Scientist: The target is a DNA alkylation repair enzyme from Lactobacillaceae, possibly just one domain: MRATDKWVRRVGIMLQLGWKERTDSQYLQTAILANQGDEDFFIQKAIGWALRDYSKVNPEWVRTFVANHALSALAQREGCKYL

The starting binder is an antibody Fv: VH: EVQLQESGPSLVKPSQTLSLTCSVTGDSITSGFWSWIRKFPGNKLEYMGYINFGGSTYYHPSLKSRISITRDTSKNQHYLQLSSVTTEDTATYYCANLARFYWGEGTLVTVSA VL: DIVLTQSPATLSVTPGDSVSLSCRASQSVSDFLHWYQQKSHESPRLLIKYAKTLASGIPSRFSGSGSGTDFTLSINSVETEDFGMYFCQQANSDPTTFGGGTKLEIK

Modelled complex:
């Protein structure tokens, strides 16, 4: 992947931060799964942050997602921080 | 490269506790979600529950009163205990990491008087 | 629990035939549907992940399609090694659930 693409992809993963109940979970899952195998620290941190943020209003969705999809240890730990 | 292996008694008497071990090599159980699944005679698969990287568990509601999943991170093993078994618990038991599509070889446990 | 209904229960074919196996979900599972093959006395083998993505090392004669509630596993020109059980798994909702399976057997 191109280096400039990772910063655009990071923004896409975090696009919905703070949207709470208005979060489009289909968009979120698509953004995360498109970057699932990326070893870049900032991409994995973004995934964790987006999951953690959404878990504040939809913890069941996040719990199910992290249980059923391969994520880095970083993304899992950060995403499940409040679960 | 990642291998999961179930072990434990193949025969258990009714009312006793079924106890199985999953030994994991090639990956650490302190990362990911580690599940138990069973396959009944007639090929029906049933998800039983998991233990995750931090030690938190999930149990299928139909088993919640009888199931316990634990781990020993120093041995890289996780364990299934199912209490008060009946002949209806006869099945092949698998440990798995479903998110990464890892499955153990399976072990047949027969519950019989 | 989300019910996955596989049909047919048994499919008898001659090597070289092309076949399709169905998995229908009782409610939408998005694209979080996986297909496995299981031969006697073996652990499940992943064929297709996320409805359509061929798993590593799986021959291209296998393919998956569908989204939401209707999913299909297709095998182009069945080979003798393909006989066995096939089942689907949904990963959209807890608990994860499995279909009842389709047995692919030689005619």

How does it sit?

Colleague: All structures and binding effects here are predicted, not measured. HC and LC mark the binder's heavy and light chains, each numbered sequentially; unmarked residues are the target's. The HC loops cover Val66 through Leu71, plus helical Gln76, Arg77 and Cys80. The LC loops meet Gln29, Leu33, Thr64, Asn68 and His69.

Scientist: Is HC p.Phe53Met with LC p.Phe32Trp and p.Asp94Glu expected to keep, gain or lose binding?

Colleague: It is predicted to lose a great deal. HC Phe53 lies against Gln76, Arg77 and Cys80, and LC Phe32 against Gln29, Leu33 and His69. Methionine gives up a ring, tryptophan adds bulk, and glutamate keeps a negative charge near Glu60. No reliable pose emerges to separate their effects.

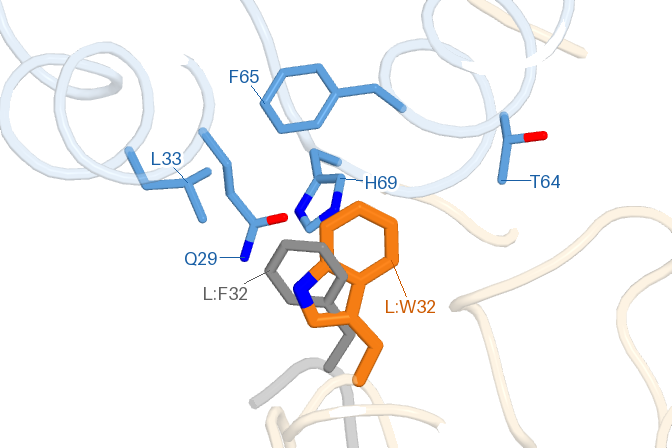
LC p.Phe32Trp near Gln29, Leu33 and His69, with the old side chain gray, the new orange and target residues blue. Each close-up shows one of several predicted models, with close polar atoms joined by dashes; some don't hold up in repeat predictions, and the text doesn't count them.

Scientist: Could LC p.Tyr50Ile, in CDR-L2, boost predicted affinity?

Colleague: No, it is expected to reduce it. The tyrosine rests against His69 and hydrogen-bonds to it. Isoleucine has neither ring nor hydroxyl, which may explain why its complex is uncertain.

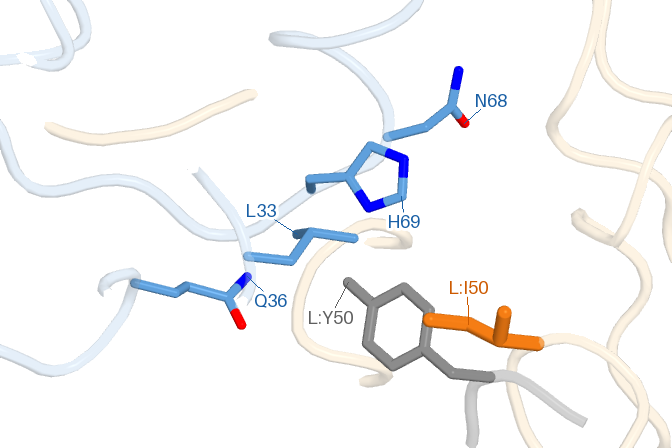
LC p.Tyr50Ile near Leu33, Gln36 and His69.

Scientist: Does HC p.Ser31Lys with LC p.Asp94Gln and p.Thr96Leu strengthen the modelled hold?

Colleague: No, predicted binding gets far weaker. HC Ser31 only grazes Ala73 and Gln76, and LC Thr96 grazes Asn68, while LC Asp94 hydrogen-bonds to Thr64. All three side chains grow, but without a dependable pose, crowding is only a guess.

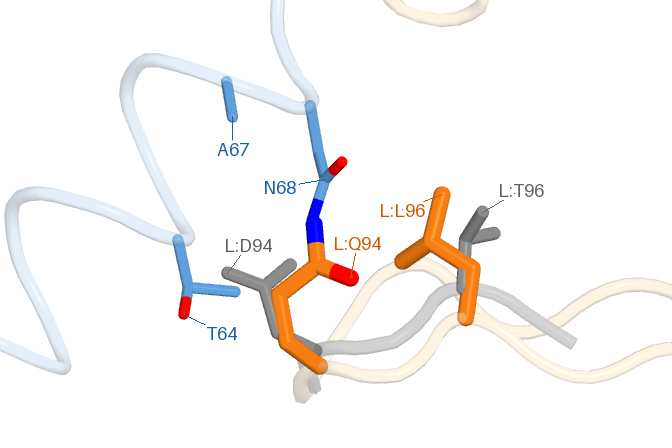
LC p.Asp94Gln and p.Thr96Leu near Thr64, Ala67 and Asn68.

Scientist: What is expected of HC p.Phe33Tyr with LC p.Asn92His and p.Asp94Gly?

Colleague: A predicted gain, making this the incumbent. HC Tyr33 keeps the contact with Val66 and Ala67. In CDR-L3, LC His92 brushes Asn68 as well as Thr64, and LC Ala91 gains a backbone hydrogen bond to Asn68. Glycine sacrifices the Thr64 bond but removes the like charge beside Glu60. That relief may help, though no replacement is isolated.

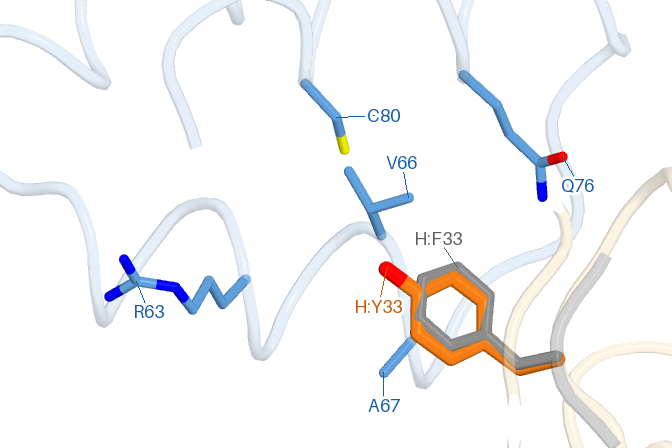
HC p.Phe33Tyr near Val66 and Ala67.

Scientist: Could LC p.His92Thr improve on that?

Colleague: No, it is predicted to reduce binding. Threonine makes a backbone hydrogen bond to Asn68, where histidine barely reaches, but HC Phe53 loses contact with Arg77. A local gain may carry a distant cost.

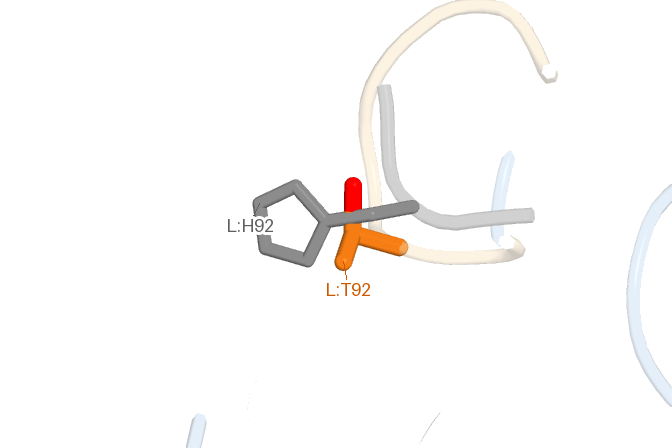
LC p.His92Thr, with no target residue close enough to draw.

Scientist: Does HC p.Tyr33Met, in CDR-H1, tighten the computed grip?

Colleague: No, it is predicted to loosen. Methionine still meets Val66 and Ala67, and HC Tyr50 and HC Tyr58 pick up Arg63. However, HC Arg100 leaves Ala70, and LC Ala91 loses its bond to Asn68. Perhaps a rigid ring seats the binder better than a flexible chain.

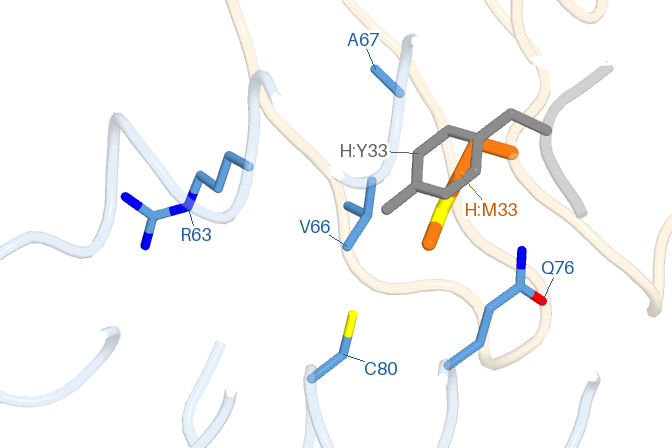
HC p.Tyr33Met near Arg63, Val66 and Ala67.

Scientist: Are HC p.Ser31Lys and p.Ser56Glu with LC p.Thr96Leu expected to gain or lose binding?

Colleague: They are predicted to lose it heavily. Lysine still only skims Ala73 and Gln76, glutamate newly brushes Leu83, and leucine settles against Asn68. Neither new charge finds a partner, but the contacts don't explain so large a drop.

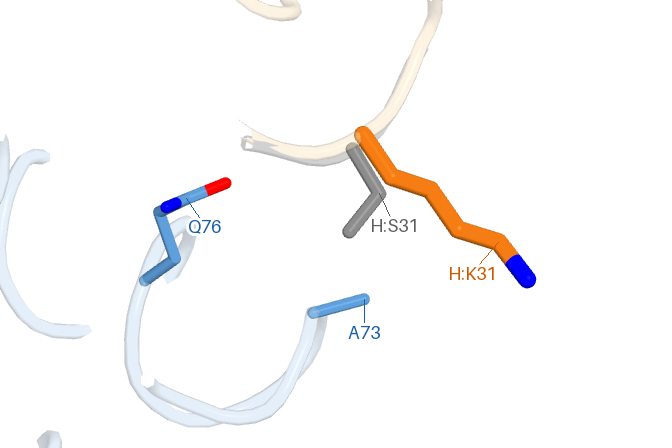
HC p.Ser31Lys near Ala73 and Gln76.

Scientist: Could HC p.Ser31Val and p.Ala99Pro with LC p.Ser30Tyr raise predicted affinity?

Colleague: Yes, they are expected to, and this becomes the incumbent. Valine makes firmer contact with Ala73. Proline, in CDR-H3, adds Ala70 to alanine's contacts with Asn68 and His69, and may stiffen the loop. LC Tyr30 trades hydrogen bonds to Gln26 and Gln29 for packing against Gln26, while HC Tyr50 regains Ala67. Closer nonpolar fit is a plausible shared cause.

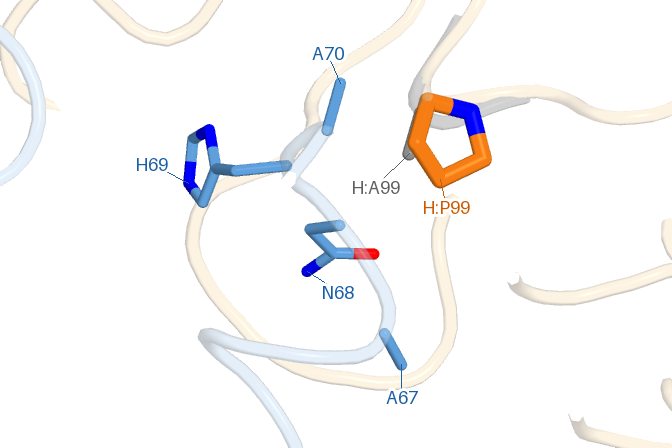
HC p.Ala99Pro near Asn68, His69 and Ala70.

Scientist: Does LC p.Phe32Leu, in CDR-L1, strengthen modelled binding?

Colleague: Yes, in the prediction, so it is carried forward. Leucine keeps Gln29 and His69 but releases Leu33, which LC Tyr50 takes up. The smaller hydrophobic side chain may leave that tyrosine room to settle.

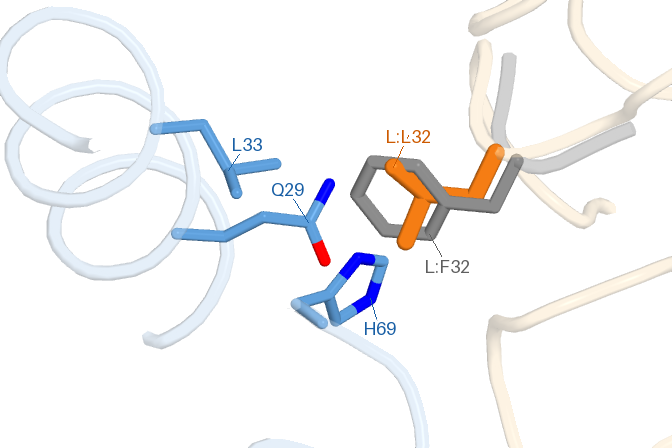
LC p.Phe32Leu near Gln29, Leu33 and His69.

Scientist: What is the outlook for HC p.Gly32Ser and p.Tyr33Lys with LC p.Leu32Ile?

Colleague: A large predicted loss, with no trustworthy pose. HC Gly32 bonds to Gln76 through its backbone, which a side chain could disturb. Lysine brings charge to nonpolar Val66 and Ala67, and isoleucine shifts the branching beside Gln29 and His69. Any could contribute.

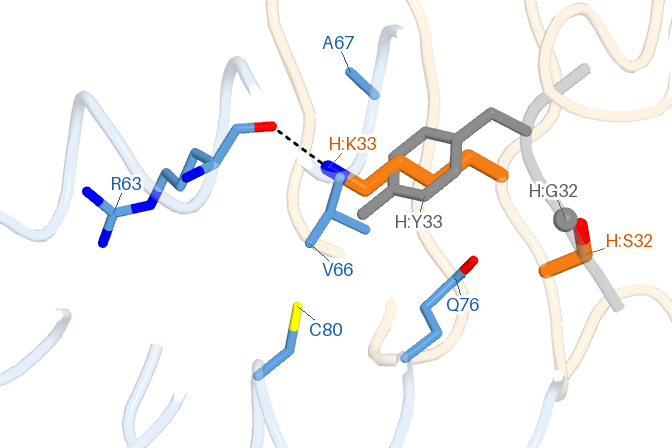
HC p.Gly32Ser and p.Tyr33Lys near Val66, Ala67 and Gln76.

Scientist: Could HC p.Val31Pro boost computed binding?

Colleague: No, it is expected to reduce it. Both residues lean on Ala73, so the contacts offer no explanation. Proline might constrain the backbone next to HC Gly32 unfavorably.

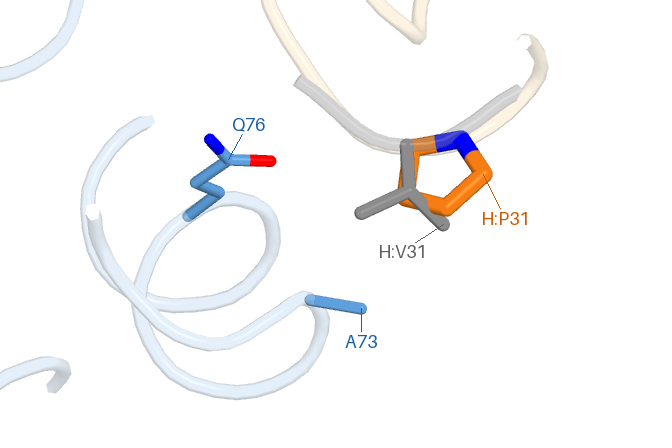
HC p.Val31Pro near Ala73 and Gln76.

Scientist: Is HC p.Tyr33Trp with LC p.Tyr30Gly and p.Tyr50Asp expected to hold the target better?

Colleague: No, predicted binding falls sharply and the pose is unresolved. Tryptophan enlarges the ring beside Val66 and Ala67, and glycine removes the side chain covering Gln26. Aspartate is probably too short to replace LC Tyr50, which now spans Leu33 and His69 and hydrogen-bonds to Gln36 and His69.

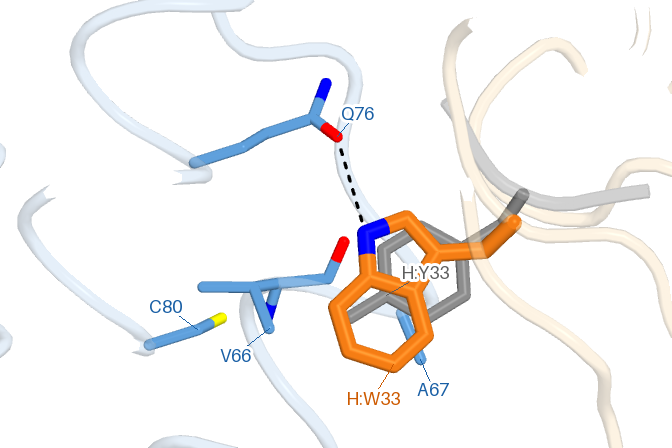
HC p.Tyr33Trp near Val66, Ala67 and Gln76.

Scientist: Are HC p.Tyr33Asp and p.Tyr50Leu with LC p.Thr96Tyr predicted to keep binding?

Colleague: They are expected to lose much of it, and cannot be placed reliably. Both rings covering Ala67 disappear, one giving way to a charge that is costly to bury. Meanwhile, a bulky ring arrives where threonine just grazes Asn68.

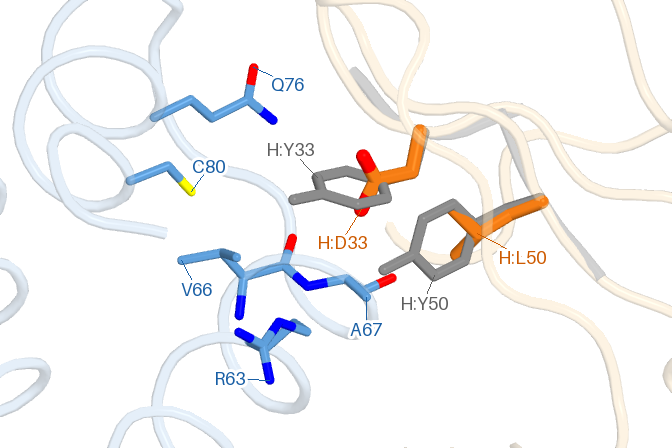
HC p.Tyr33Asp and p.Tyr50Leu, laid onto the incumbent's pose, near Val66 and Ala67.

Scientist: Could HC p.Tyr33Glu with LC p.Gly94Asp and p.Thr96Val increase modelled affinity?

Colleague: No, a steep decline is predicted, without a credible pose. Glutamate puts charge by Val66 and Ala67, aspartate may restore repulsion with Glu60, and valine removes a hydroxyl near Asn68. The trial cannot apportion blame.

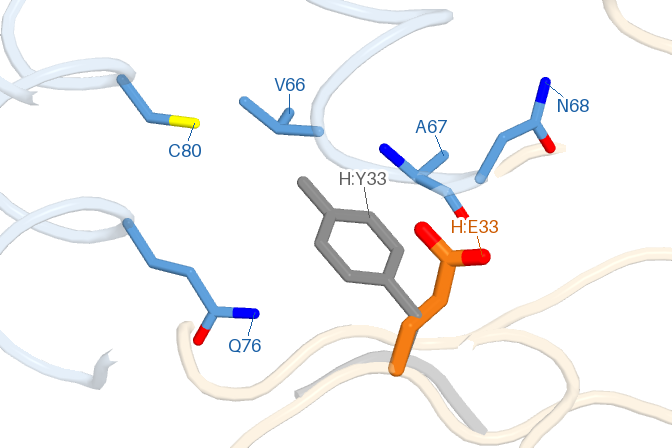
HC p.Tyr33Glu, laid onto the incumbent's pose, near Val66, Ala67 and Asn68.

Scientist: Does HC p.Phe53Ile with LC p.Leu32Gln and p.Ser93Asn strengthen the predicted interaction?

Colleague: No, modelled binding is far weaker and the arrangement uncertain. Isoleucine may not span Gln76, Arg77 and Cys80 as the CDR-H2 ring does. Glutamine makes the contact with Gln29 and His69 polar, and asparagine enlarges a residue that scarcely meets Thr64.

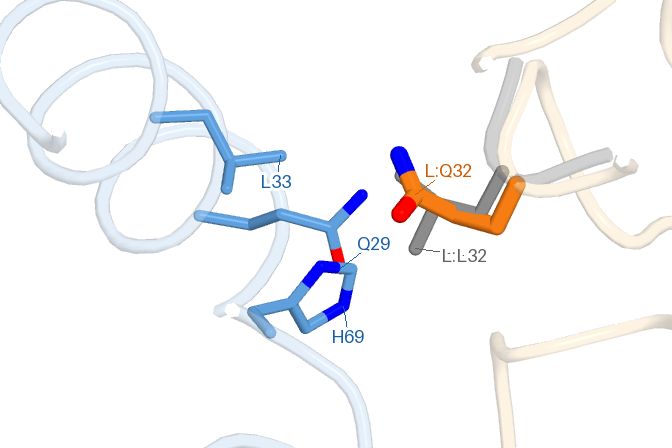
LC p.Leu32Gln near Gln29, Leu33 and His69.

Scientist: What is expected from HC p.Tyr50Asp with LC p.Tyr50Phe and p.Ser93Arg?

Colleague: A large computed loss, again with no firm pose. Aspartate replaces the ring over Ala67, phenylalanine lacks the hydroxyl for bonding to Gln36 and His69, and arginine adds bulk and charge near Thr64. The hydroxyl's own worth remains untested.

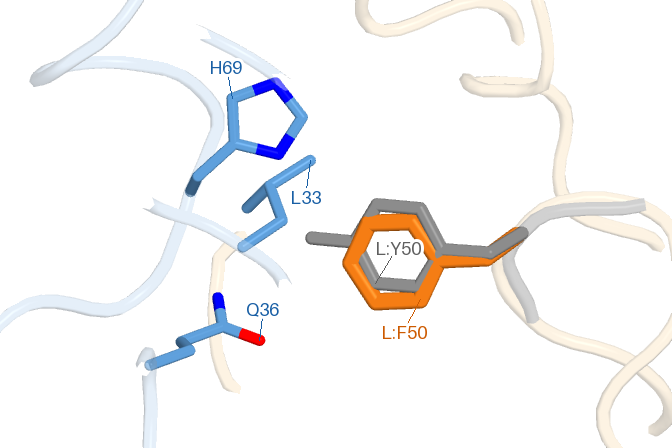
LC p.Tyr50Phe, laid onto the incumbent's pose, near Leu33, Gln36 and His69.

Scientist: Which design comes out best?

Colleague: The incumbent, carrying HC p.Ser31Val, p.Phe33Tyr and p.Ala99Pro with LC p.Ser30Tyr, p.Phe32Leu, p.Asn92His and p.Asp94Gly. It is predicted to bind far better than the start, with moderate confidence in its interface.

Its sequence is: VH: EVQLQESGPSLVKPSQTLSLTCSVTGDSITVGYWSWIRKFPGNKLEYMGYINFGGSTYYHPSLKSRISITRDTSKNQHYLQLSSVTTEDTATYYCANLPRFYWGEGTLVTVSA VL: DIVLTQSPATLSVTPGDSVSLSCRASQSVYDLLHWYQQKSHESPRLLIKYAKTLASGIPSRFSGSGSGTDFTLSINSVETEDFGMYFCQQAHSGPTTFGGGTKLEIK

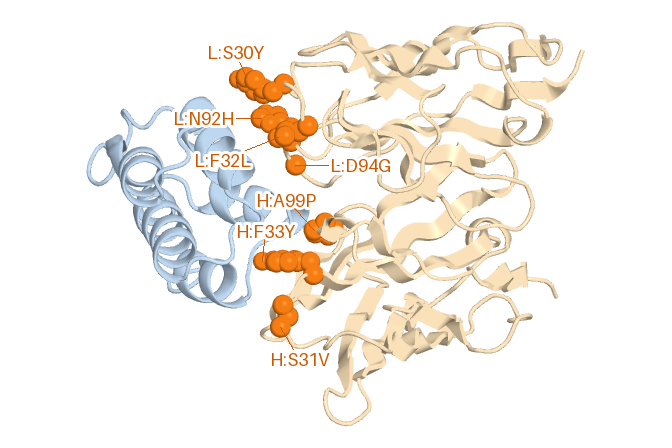
The whole final complex, with the target pale blue, the binder pale orange and changed side chains as orange spheres.

Scientist: So what does this target want?

Colleague: The predictions favor aromatic rings at HC 33 and 50 over Val66 and Ala67, and at HC 53 against Gln76, Arg77 and Cys80. They favor surrounding His69 with HC Pro99, LC Leu32 and the hydrogen-bonding LC Tyr50. HC Val31 and LC Tyr30 add packing at Ala73 and Gln26, while HC Gly32, HC Arg100 and LC Ala91 supply hydrogen bonds involving backbone atoms.

Single replacements argue against methionine at HC 33, proline at HC 31, isoleucine at LC 50 and threonine at LC 92. More tentatively, since the evidence comes from combined changes, the predictions favor avoiding charge over Val66 and Ala67, acidic residues near Glu60 and extra bulk at LC 96.